# Designing a minibinder for bacterial enoyl-CoA hydratase

Target, a bacterial enoyl-CoA hydratase: MDKYDRLIQIYRDKLNKTIYTGEWVKITQDRIDNFAKVTGDKQWIHTDPEKAKILSPYKTTIAHGFLTLSMIPYLTKSNSKEYFQKNYPEMSLRINYGLNRVRFPSPVKVNSSIRAKMMPISVKRIDNGVEIIYKITVEIKDEEKPACVAEQIVRLY

Starting binder: SAEAYREFAKLMDEIYALLDEIGSPKVAEEVKRFQLSLASMGLSDEEIIEYLKEQIPILRKKVKEKLQ

This is the structural model for those sequences.
């Protein structure tokens, strides 16, 4: 059994179970504004509180859906050495390969708190590596509908 | 703020108050879609004002017909 088969066996035992729940993170107007600036998506529904109060059905600004998706590495703490060593023993490389299905069921009003839950839903051998697909659910505090549901594809070597 | 924005805000307050009393999910969704359209069409501030002036009388009539 090589190192890839060992990693596969670890993740077979974890399939379809939530393996991580992150801390709540408050989504401030400043964070939304910075995301708008760097992406160029400066629509008033995200960036203009006075206009949003009048014109938006949410009566306040909301985060971009793509902001909630983009925060997943931060919300899961998956961008750290500690996470890599704990979750990917014997591996030296993780590639953020892509996404399958992504949905944004509910908007995140400014100053709401969000967190991510991670659940591996697929693990398989690929050529000289392992592919894992995670279902990531970005929850909104005190709400039943999530901000984002995404299938994230990573490849380990 | 522009007179059209004040008139729209007043209309929205009246409509949502009435929807809270009567509970009409179809009318609520139509009003929500109209409000979201103001963001999605890429309108300038001046274009939003002109669009509101045109649409407020239409929306007011439509809501009255569906809630009566």
């Amino acid at each position: 059994m090589d190192k890839y088969d060992r990693l596969i066996q670890i993740y077979r035992d974890k399939l379809n179970k939530t393996i991580y729940t992150g801390e709540w993170v408050k989504i401030t107007q400043d964070r939304i504004d910075n995301f708008a600036k760097v992406t160029g998506d400066k629509q008033w529904i995200h960036t203009d509180p006075e206009k949003a109060k009048i014109l938006s059905p949410y009566k306040t600004t909301i985060a971009h859906g793509f902001l909630t998706l983009s925060m997943i590495p931060y919300l899961t703490k998956s961008n750290s050495k500690e996470y890599f060593q704990k979750n990917y023993p014997e591996m030296s490389l993780r590639i953020n390969y892509g996404l399958n299905r992504v949905r944004f069921p509910s908007p995140v009003k400014v100053n709401s708190s969000i967190r991510a839950k991670m659940m591996p839903i697929s693990v398989k051998r690929i050529d000289n590596g392992v592919e894992i697909i995670y279902k990531i659910t970005v929850e909104i505090k005190d709400e039943e509908k999530p901000a984002c549901v995404a299938e994230q594809i990573v490849r380990l070597y | 703020s522009a007179e059209a924005y004040r008139e729209f805000a007043k209309l929205m307050d009246e409509i949502y108050a009435l929807l809270d009393e009567i509970g009409s999910p179809k009318v609520a969704e139509e009003v929500k879609r109209f409000q979201l359209s103001l963001a999605s069409m890429g309108l300038s501030d001046e274009e939003i004002i002109e669009y509101l002036k045109e649409q407020i009388p239409i929306l007011r009539k439509k809501v009255k017909e569906k809630l009566q």

All structures and binding effects here are computed predictions, not experimental findings.

## Design 1: Y5M/A39G

The starting binder is our template until something outperforms it. Its Tyr5 (helix 1) grazes target Lys51 and Ile54, while its Ala39 (helix 2) rests against target Trp44 and Ile45. What does Y5M/A39G do to target engagement?

Prediction: Probably much weaker engagement. No reliable bound structure emerges. Glycine may both remove a contact and loosen the helix.

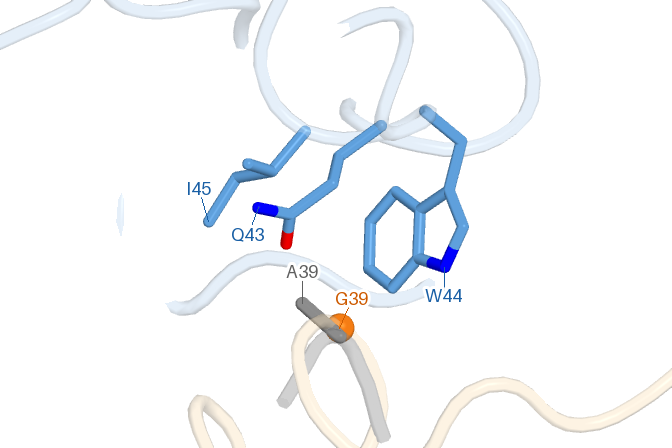
A39G near target Gln43, Trp44 and Ile45, with the old side chain gray, the new orange and the target blue. Here and below, any dashes link polar atoms that lie close in one sampled model; the description keeps to bonds found in a majority of the models.

## Design 2: L38K/A39L

Next to Ala39, binder Leu38 lies against target Leu55. Is L38K/A39L neutral for binding?

Prediction: No, it is strongly detrimental. The binder's placement becomes uncertain. Lysine puts charge beside a hydrophobic residue, and leucine may fit poorly against target Trp44.

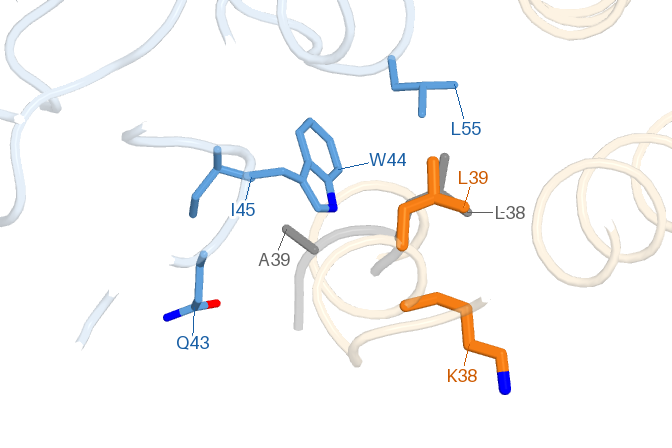
L38K/A39L with target Gln43, Trp44, Ile45 and Leu55.

## Design 3: A39V/I48K

Binder Ala39 meets target Trp44 and Ile45, and Ile48 (helix 3) contacts target Leu55. Would A39V/I48K bind better or worse than the template?

Prediction: Far worse, with no dependable binding mode. Branched valine is awkward in helices, and lysine is a poor partner for leucine; either could be responsible.

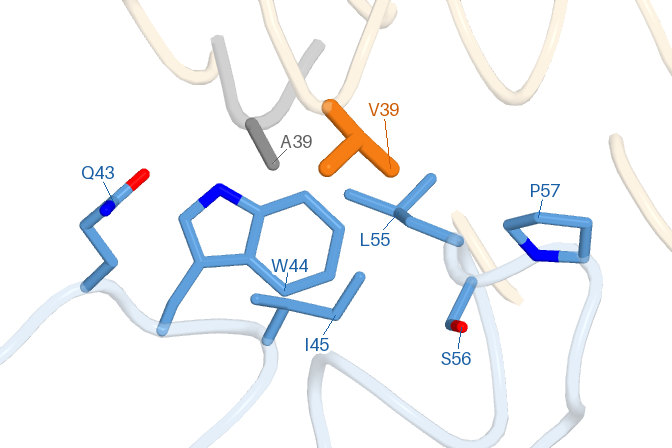
A39V beside target Gln43, Trp44 and Ile45.

## Design 4: F8M/Y51K/L52T

Binder Phe8 (helix 1) leans on target Leu55. In helix 3, Leu52 brushes that residue, and Tyr51 has no consistent target contact. Is F8M/Y51K/L52T worth synthesizing for tighter binding?

Prediction: No, it probably binds much worse. The complex is poorly defined. Replacing two largely hydrophobic residues with polar ones may unsettle the binder's own fold.

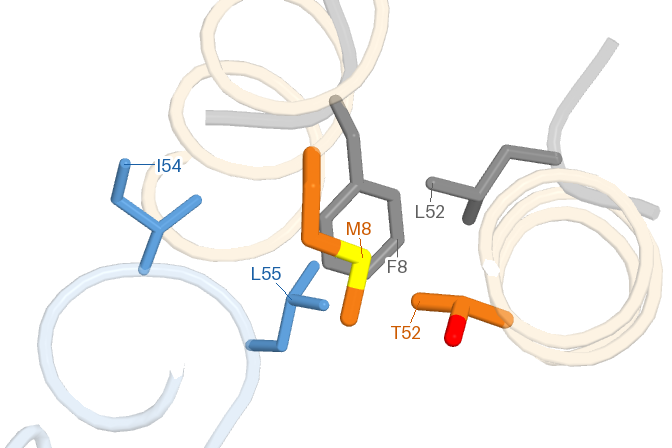
F8M and L52T near target Ile54 and Leu55.

## Design 5: F8L/L36I

Binder Phe8 contacts target Leu55, while Leu36 (helix 2) sits against the target's Pro57–Tyr58 loop. True or false: F8L/L36I favors binding?

Prediction: True, and this becomes the template. Both replacements keep those partners. Binder Tyr5 now presses against target Glu50 and Lys51, and Met12 gains contact with target Ile54, although binder Leu38 leaves target Leu55. A smaller residue at 8 may let helix 1 settle closer.

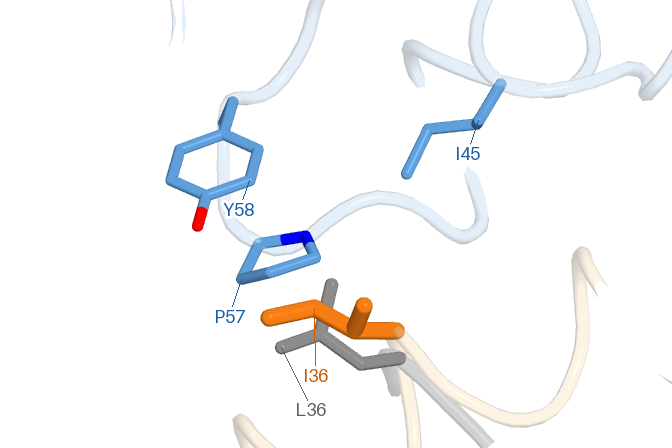
L36I with target Ile45, Pro57 and Tyr58.

## Design 6: K32L/I48F

Binder Lys32 (helix 2) lies along target Pro57 and Tyr58, and Ile48 touches target Leu55. Does K32L/I48F help or harm binding?

Prediction: It harms it badly, leaving no credible docked arrangement. Leucine lacks lysine's reach, and phenylalanine may crowd target Leu55.

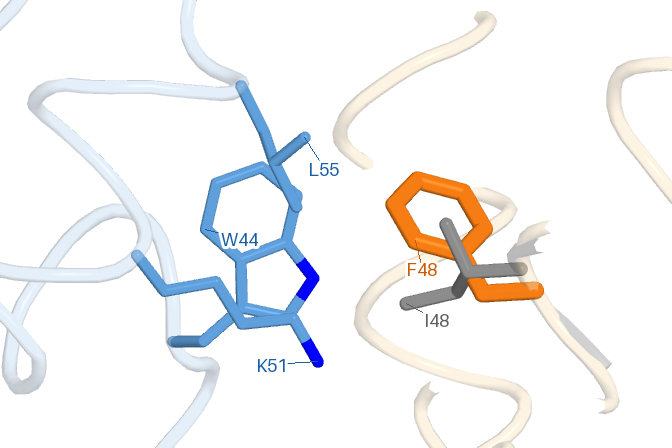
I48F near target Trp44, Lys51 and Leu55.

## Design 7: D45E/I48V

On binder helix 3, Asp45 forms a salt bridge with target Lys51, and Ile48 meets target Leu55. What follows from D45E/I48V?

Prediction: Probably far weaker engagement. The binder finds no settled position. Both changes are conservative, suggesting that side-chain length matters at one or both sites.

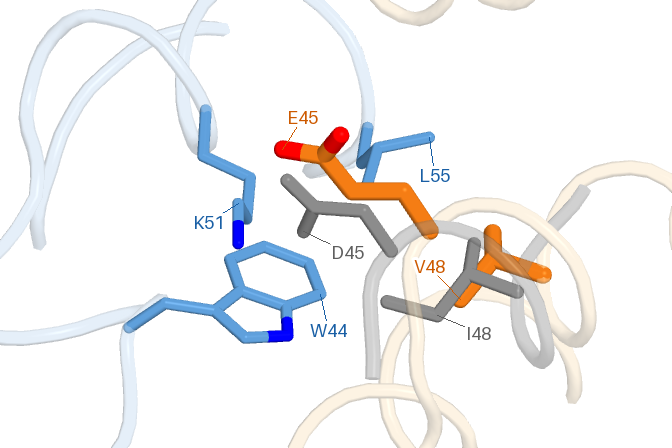
D45E/I48V with target Trp44, Lys51 and Leu55.

## Design 8: L8F/I36M

Binder Leu8 touches target Leu55, and Ile36 touches target Pro57 and Tyr58. Is L8F/I36M neutral?

Prediction: No, it is detrimental. Met36 additionally reaches target Ile45, and binder Phe8, Tyr5 and Leu38 all contact target Leu55. However, the helix 1 contacts gained in design 5 disappear. Their loss as phenylalanine returns suggests that its ring holds the helix away.

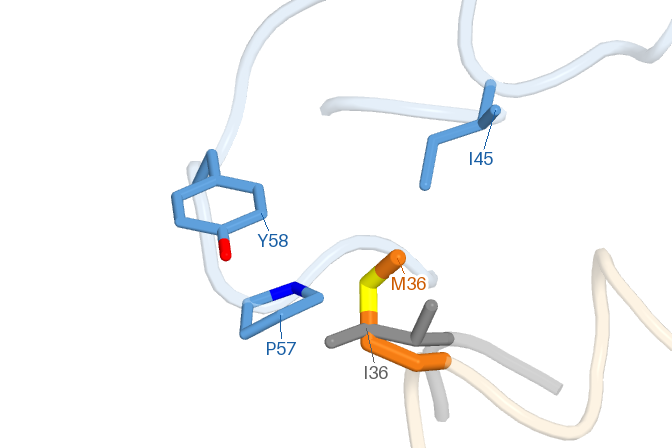
I36M beside target Ile45, Pro57 and Tyr58.

## Design 9: L8Y/L38Y/A39V

Binder Leu8 contacts target Leu55, Leu38 now skims target Trp44, and Ala39 meets Trp44 and Ile45. Would L8Y/L38Y/A39V bind better or worse?

Prediction: Much worse than the template. No clear binding geometry remains. All three side chains grow, possibly overfilling the interface.

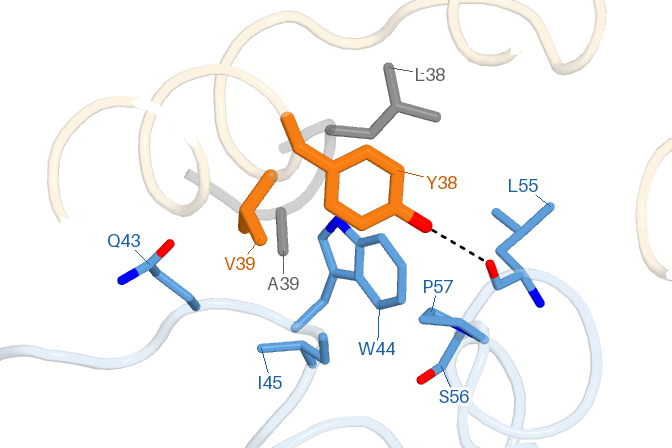
L38Y and A39V near target Gln43, Trp44, Ile45 and Leu55.

## Design 10: L8F/L52A

Binder Leu8 rests on target Leu55, which binder Leu52 only grazes. Is L8F/L52A worth making?

Prediction: No, it probably binds far worse, and its placement is unresolved. Earlier Phe8 designs do dock, so suspicion falls on Ala52, which may leave a cavity in the binder.

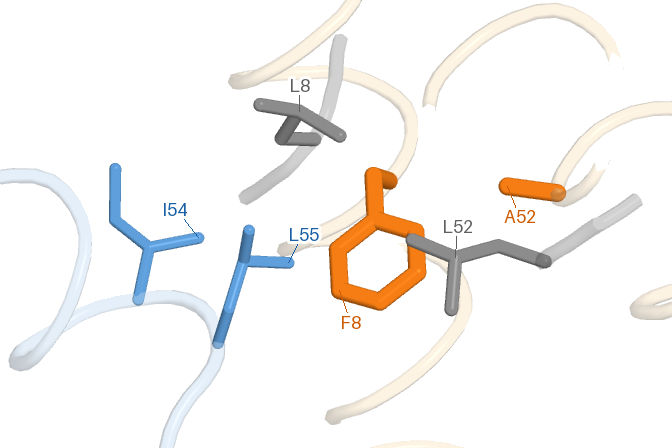
L8F/L52A laid onto the template's pose, near target Ile54 and Leu55.

## Design 11: K32L/L52G

Binder Lys32 flanks target Pro57 and Tyr58, while Leu52 lightly touches target Leu55. True or false: K32L/L52G favors binding?

Prediction: False; it strongly disfavors binding. No convincing complex forms. Glycine could destabilize helix 3, but Leu32 also appears in design 6, so both are suspects.

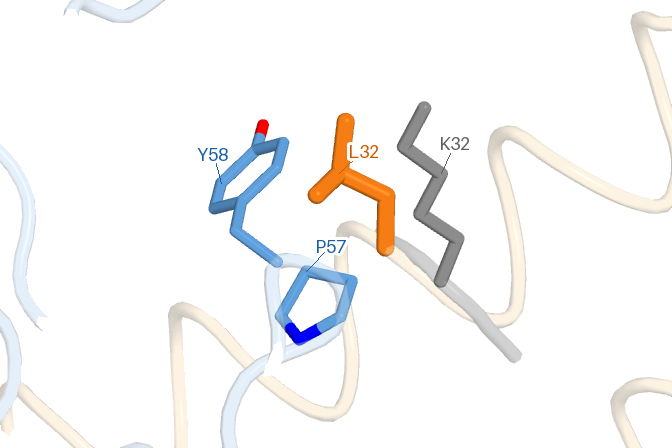
K32L against target Pro57 and Tyr58.

## Design 12: L38E/D45K

Binder Leu38 brushes target Trp44, and Asp45 pairs with target Lys51. Does L38E/D45K help or harm?

Prediction: It harms binding severely. The binder cannot be placed reliably. Lys45 would swap attraction to target Lys51 for repulsion, though Glu38 may also contribute.

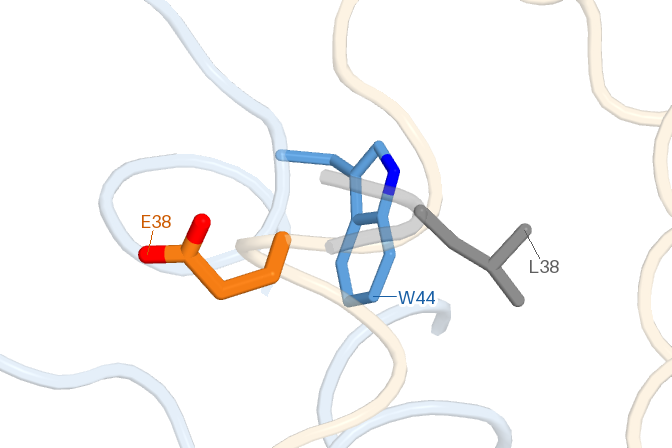
L38E laid onto the template's pose, beside target Trp44.

## Design 13: M12I/Q35S

Binder Met12 (helix 1) covers target Ile54 and Leu55. Binder Gln35 (helix 2) hydrogen-bonds to the Leu55 backbone and touches target Pro57. How does M12I/Q35S affect engagement?

Prediction: Probably a steep decline, with no trustworthy bound structure. Serine is likely too short for that hydrogen bond, and isoleucine lacks methionine's flexible reach.

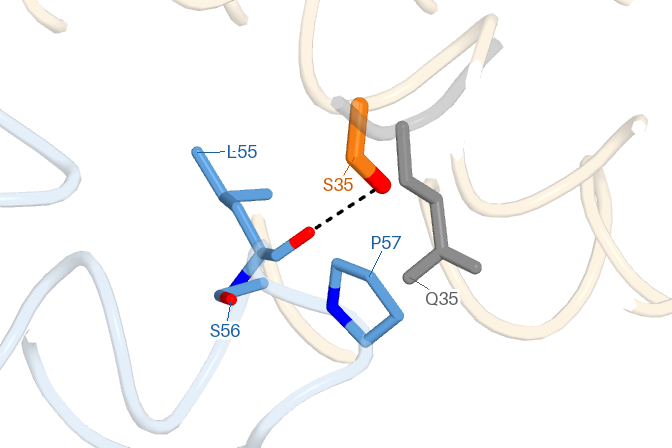
Q35S near target Leu55, Ser56 and Pro57.

## Design 14: Y16A/L52N

Binder Tyr16 (helix 1) lies against target Lys59 and hydrogen-bonds to it; Leu52 skims target Leu55. Is Y16A/L52N neutral?

Prediction: No, it is highly detrimental. The docking is indeterminate. Alanine offers neither ring nor hydroxyl, and asparagine may disturb the binder's hydrophobic packing.

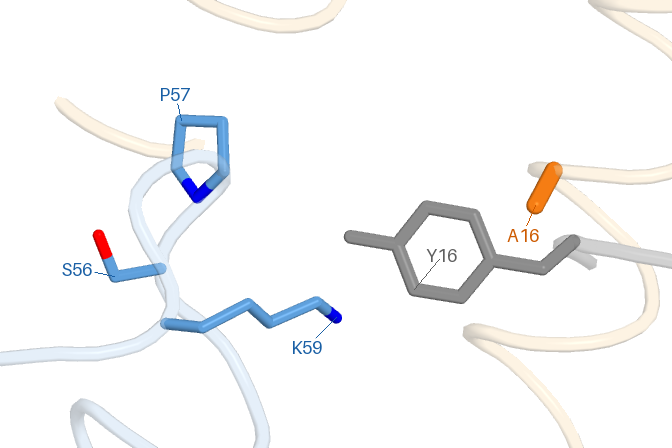
Y16A with target Ser56, Pro57 and Lys59.

## Design 15: I36L/A39N

Binder Ile36 contacts target Pro57 and Tyr58, and Ala39 contacts target Trp44 and Ile45. Would I36L/A39N bind better or worse?

Prediction: Better, making it the new template. Leu36 keeps the loop contacts. Asn39 retains alanine's partners, adds contact with target Gln43, and hydrogen-bonds to both Gln43 and the Ile45 backbone. Binder Ala9 also reaches target Ile54. Asparagine plausibly satisfies polar groups that glycine, valine and leucine side chains cannot, although the two changes are not tested separately.

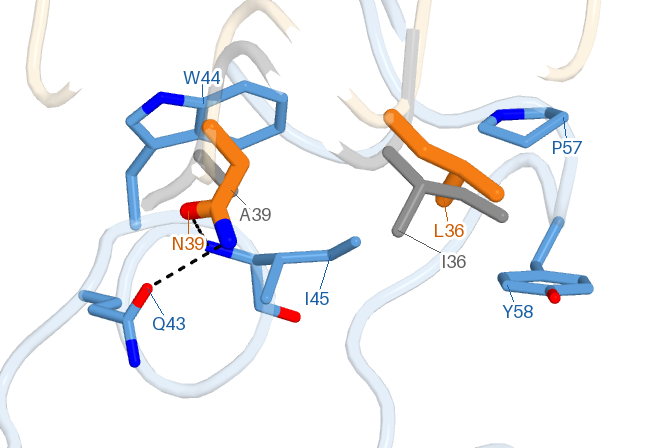
I36L/A39N with target Gln43, Trp44, Ile45, Pro57 and Tyr58.

## Design 16: Y16E/I48Q

Binder Tyr16 hydrogen-bonds to and lies along target Lys59, and Ile48 touches target Leu55. Is Y16E/I48Q worth synthesizing?

Prediction: No, it probably binds much worse. Glu16 forms a salt bridge with target Lys59 and Gln48 still meets target Leu55, but binder Ala9 loses target Ile54. An exposed salt bridge may not repay the loss of aromatic and hydrophobic surface.

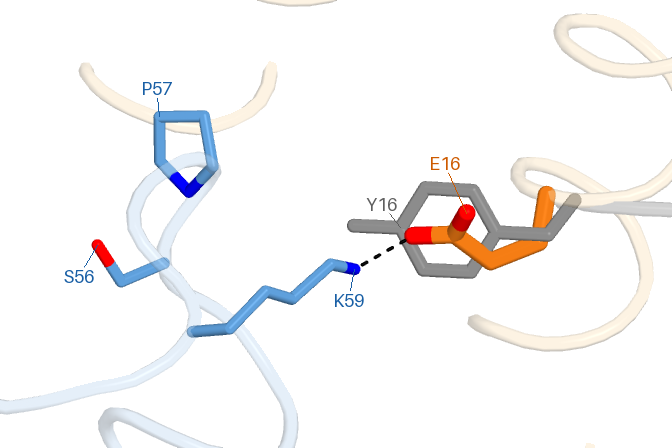
Y16E near target Ser56, Pro57 and Lys59.

## Design 17: Q35M/L36Q

Binder Gln35 bonds to the target's Leu55 backbone, and Leu36 rests on target Pro57 and Tyr58. True or false: Q35M/L36Q favors binding?

Prediction: False; it greatly disfavors binding. No well-defined complex results. Swapping polar and nonpolar positions likely forfeits the hydrogen bond while putting an amide against two rings.

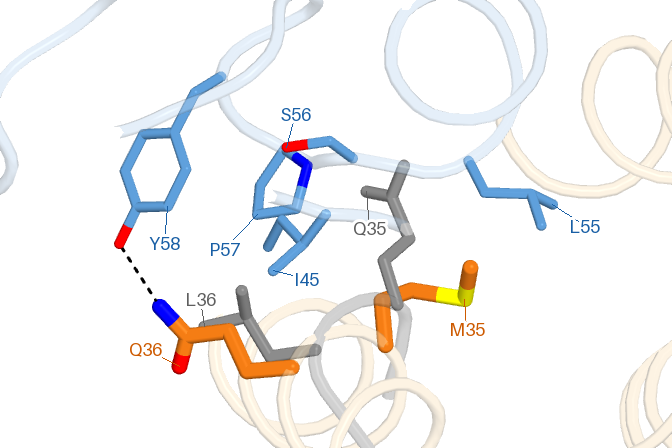
Q35M/L36Q beside target Ile45 and the Leu55–Tyr58 stretch.

## Design 18: L8M/Q55E/P57E

Binder Leu8 contacts target Leu55. The binder's own Gln55 and Pro57, in helix 3, make no lasting target contact. Does L8M/Q55E/P57E help or harm?

Prediction: It helps, and all three changes are kept. Met8 stays on target Leu55, neither glutamate steadily touches the target, and binder Tyr5 gains target Asp48. These contacts do not fully explain the gain; replacing proline may steady helix 3. Methionine is evidently tolerated at 8, pointing to the accompanying changes in design 4.

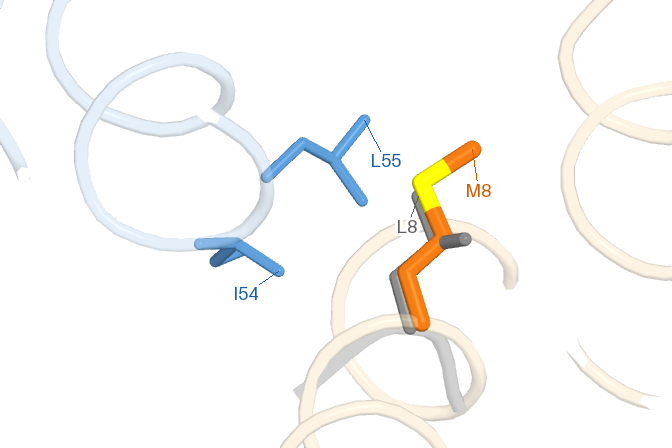
L8M against target Ile54 and Leu55.

## What this target wants

Design 18 is the best overall, carrying F8M/A39N/Q55E/P57E relative to the start. It is predicted to bind far better, with a confidently modelled interface.

Final binder: SAEAYREMAKLMDEIYALLDEIGSPKVAEEVKRFQLSLNSMGLSDEEIIEYLKEEIEILRKKVKEKLQ

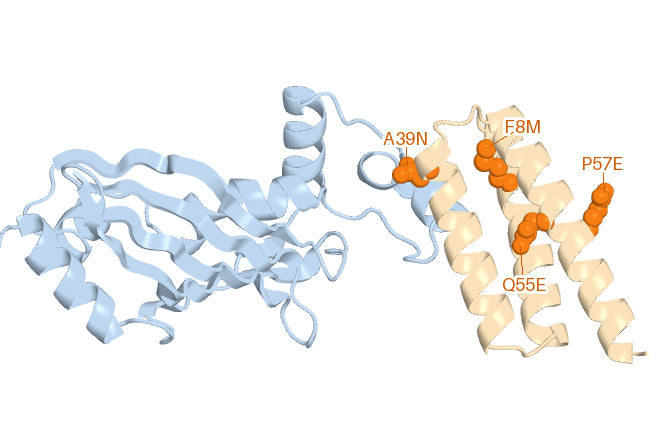
The final complex, with the target pale blue, the binder pale orange and side chains differing from the start as orange spheres.

The predictions favor hydrophobic cover for the target's helical Ile54 and Leu55: methionine or leucine at binder position 8, plus Ala9, Met12 and Ile48. For the target's Pro57–Tyr58 loop, they favor a long Lys32 and leucine or isoleucine at 36.

The preferred polar contacts pair binder Gln35 with the target's Leu55 backbone, Asn39 with Gln43 and the Ile45 backbone, and Asp45 with Lys51. Binder Tyr5 and Tyr16 hydrogen-bond to target Asp48 and Lys59, respectively.

The predictions argue against aromatic bulk at binder position 8, larger nonpolar residues at 39, reversing the charge at 45, and replacing Ile48 or Leu52, even though Leu52 hardly meets the target. Because every design combines changes, each single-position preference remains an inference.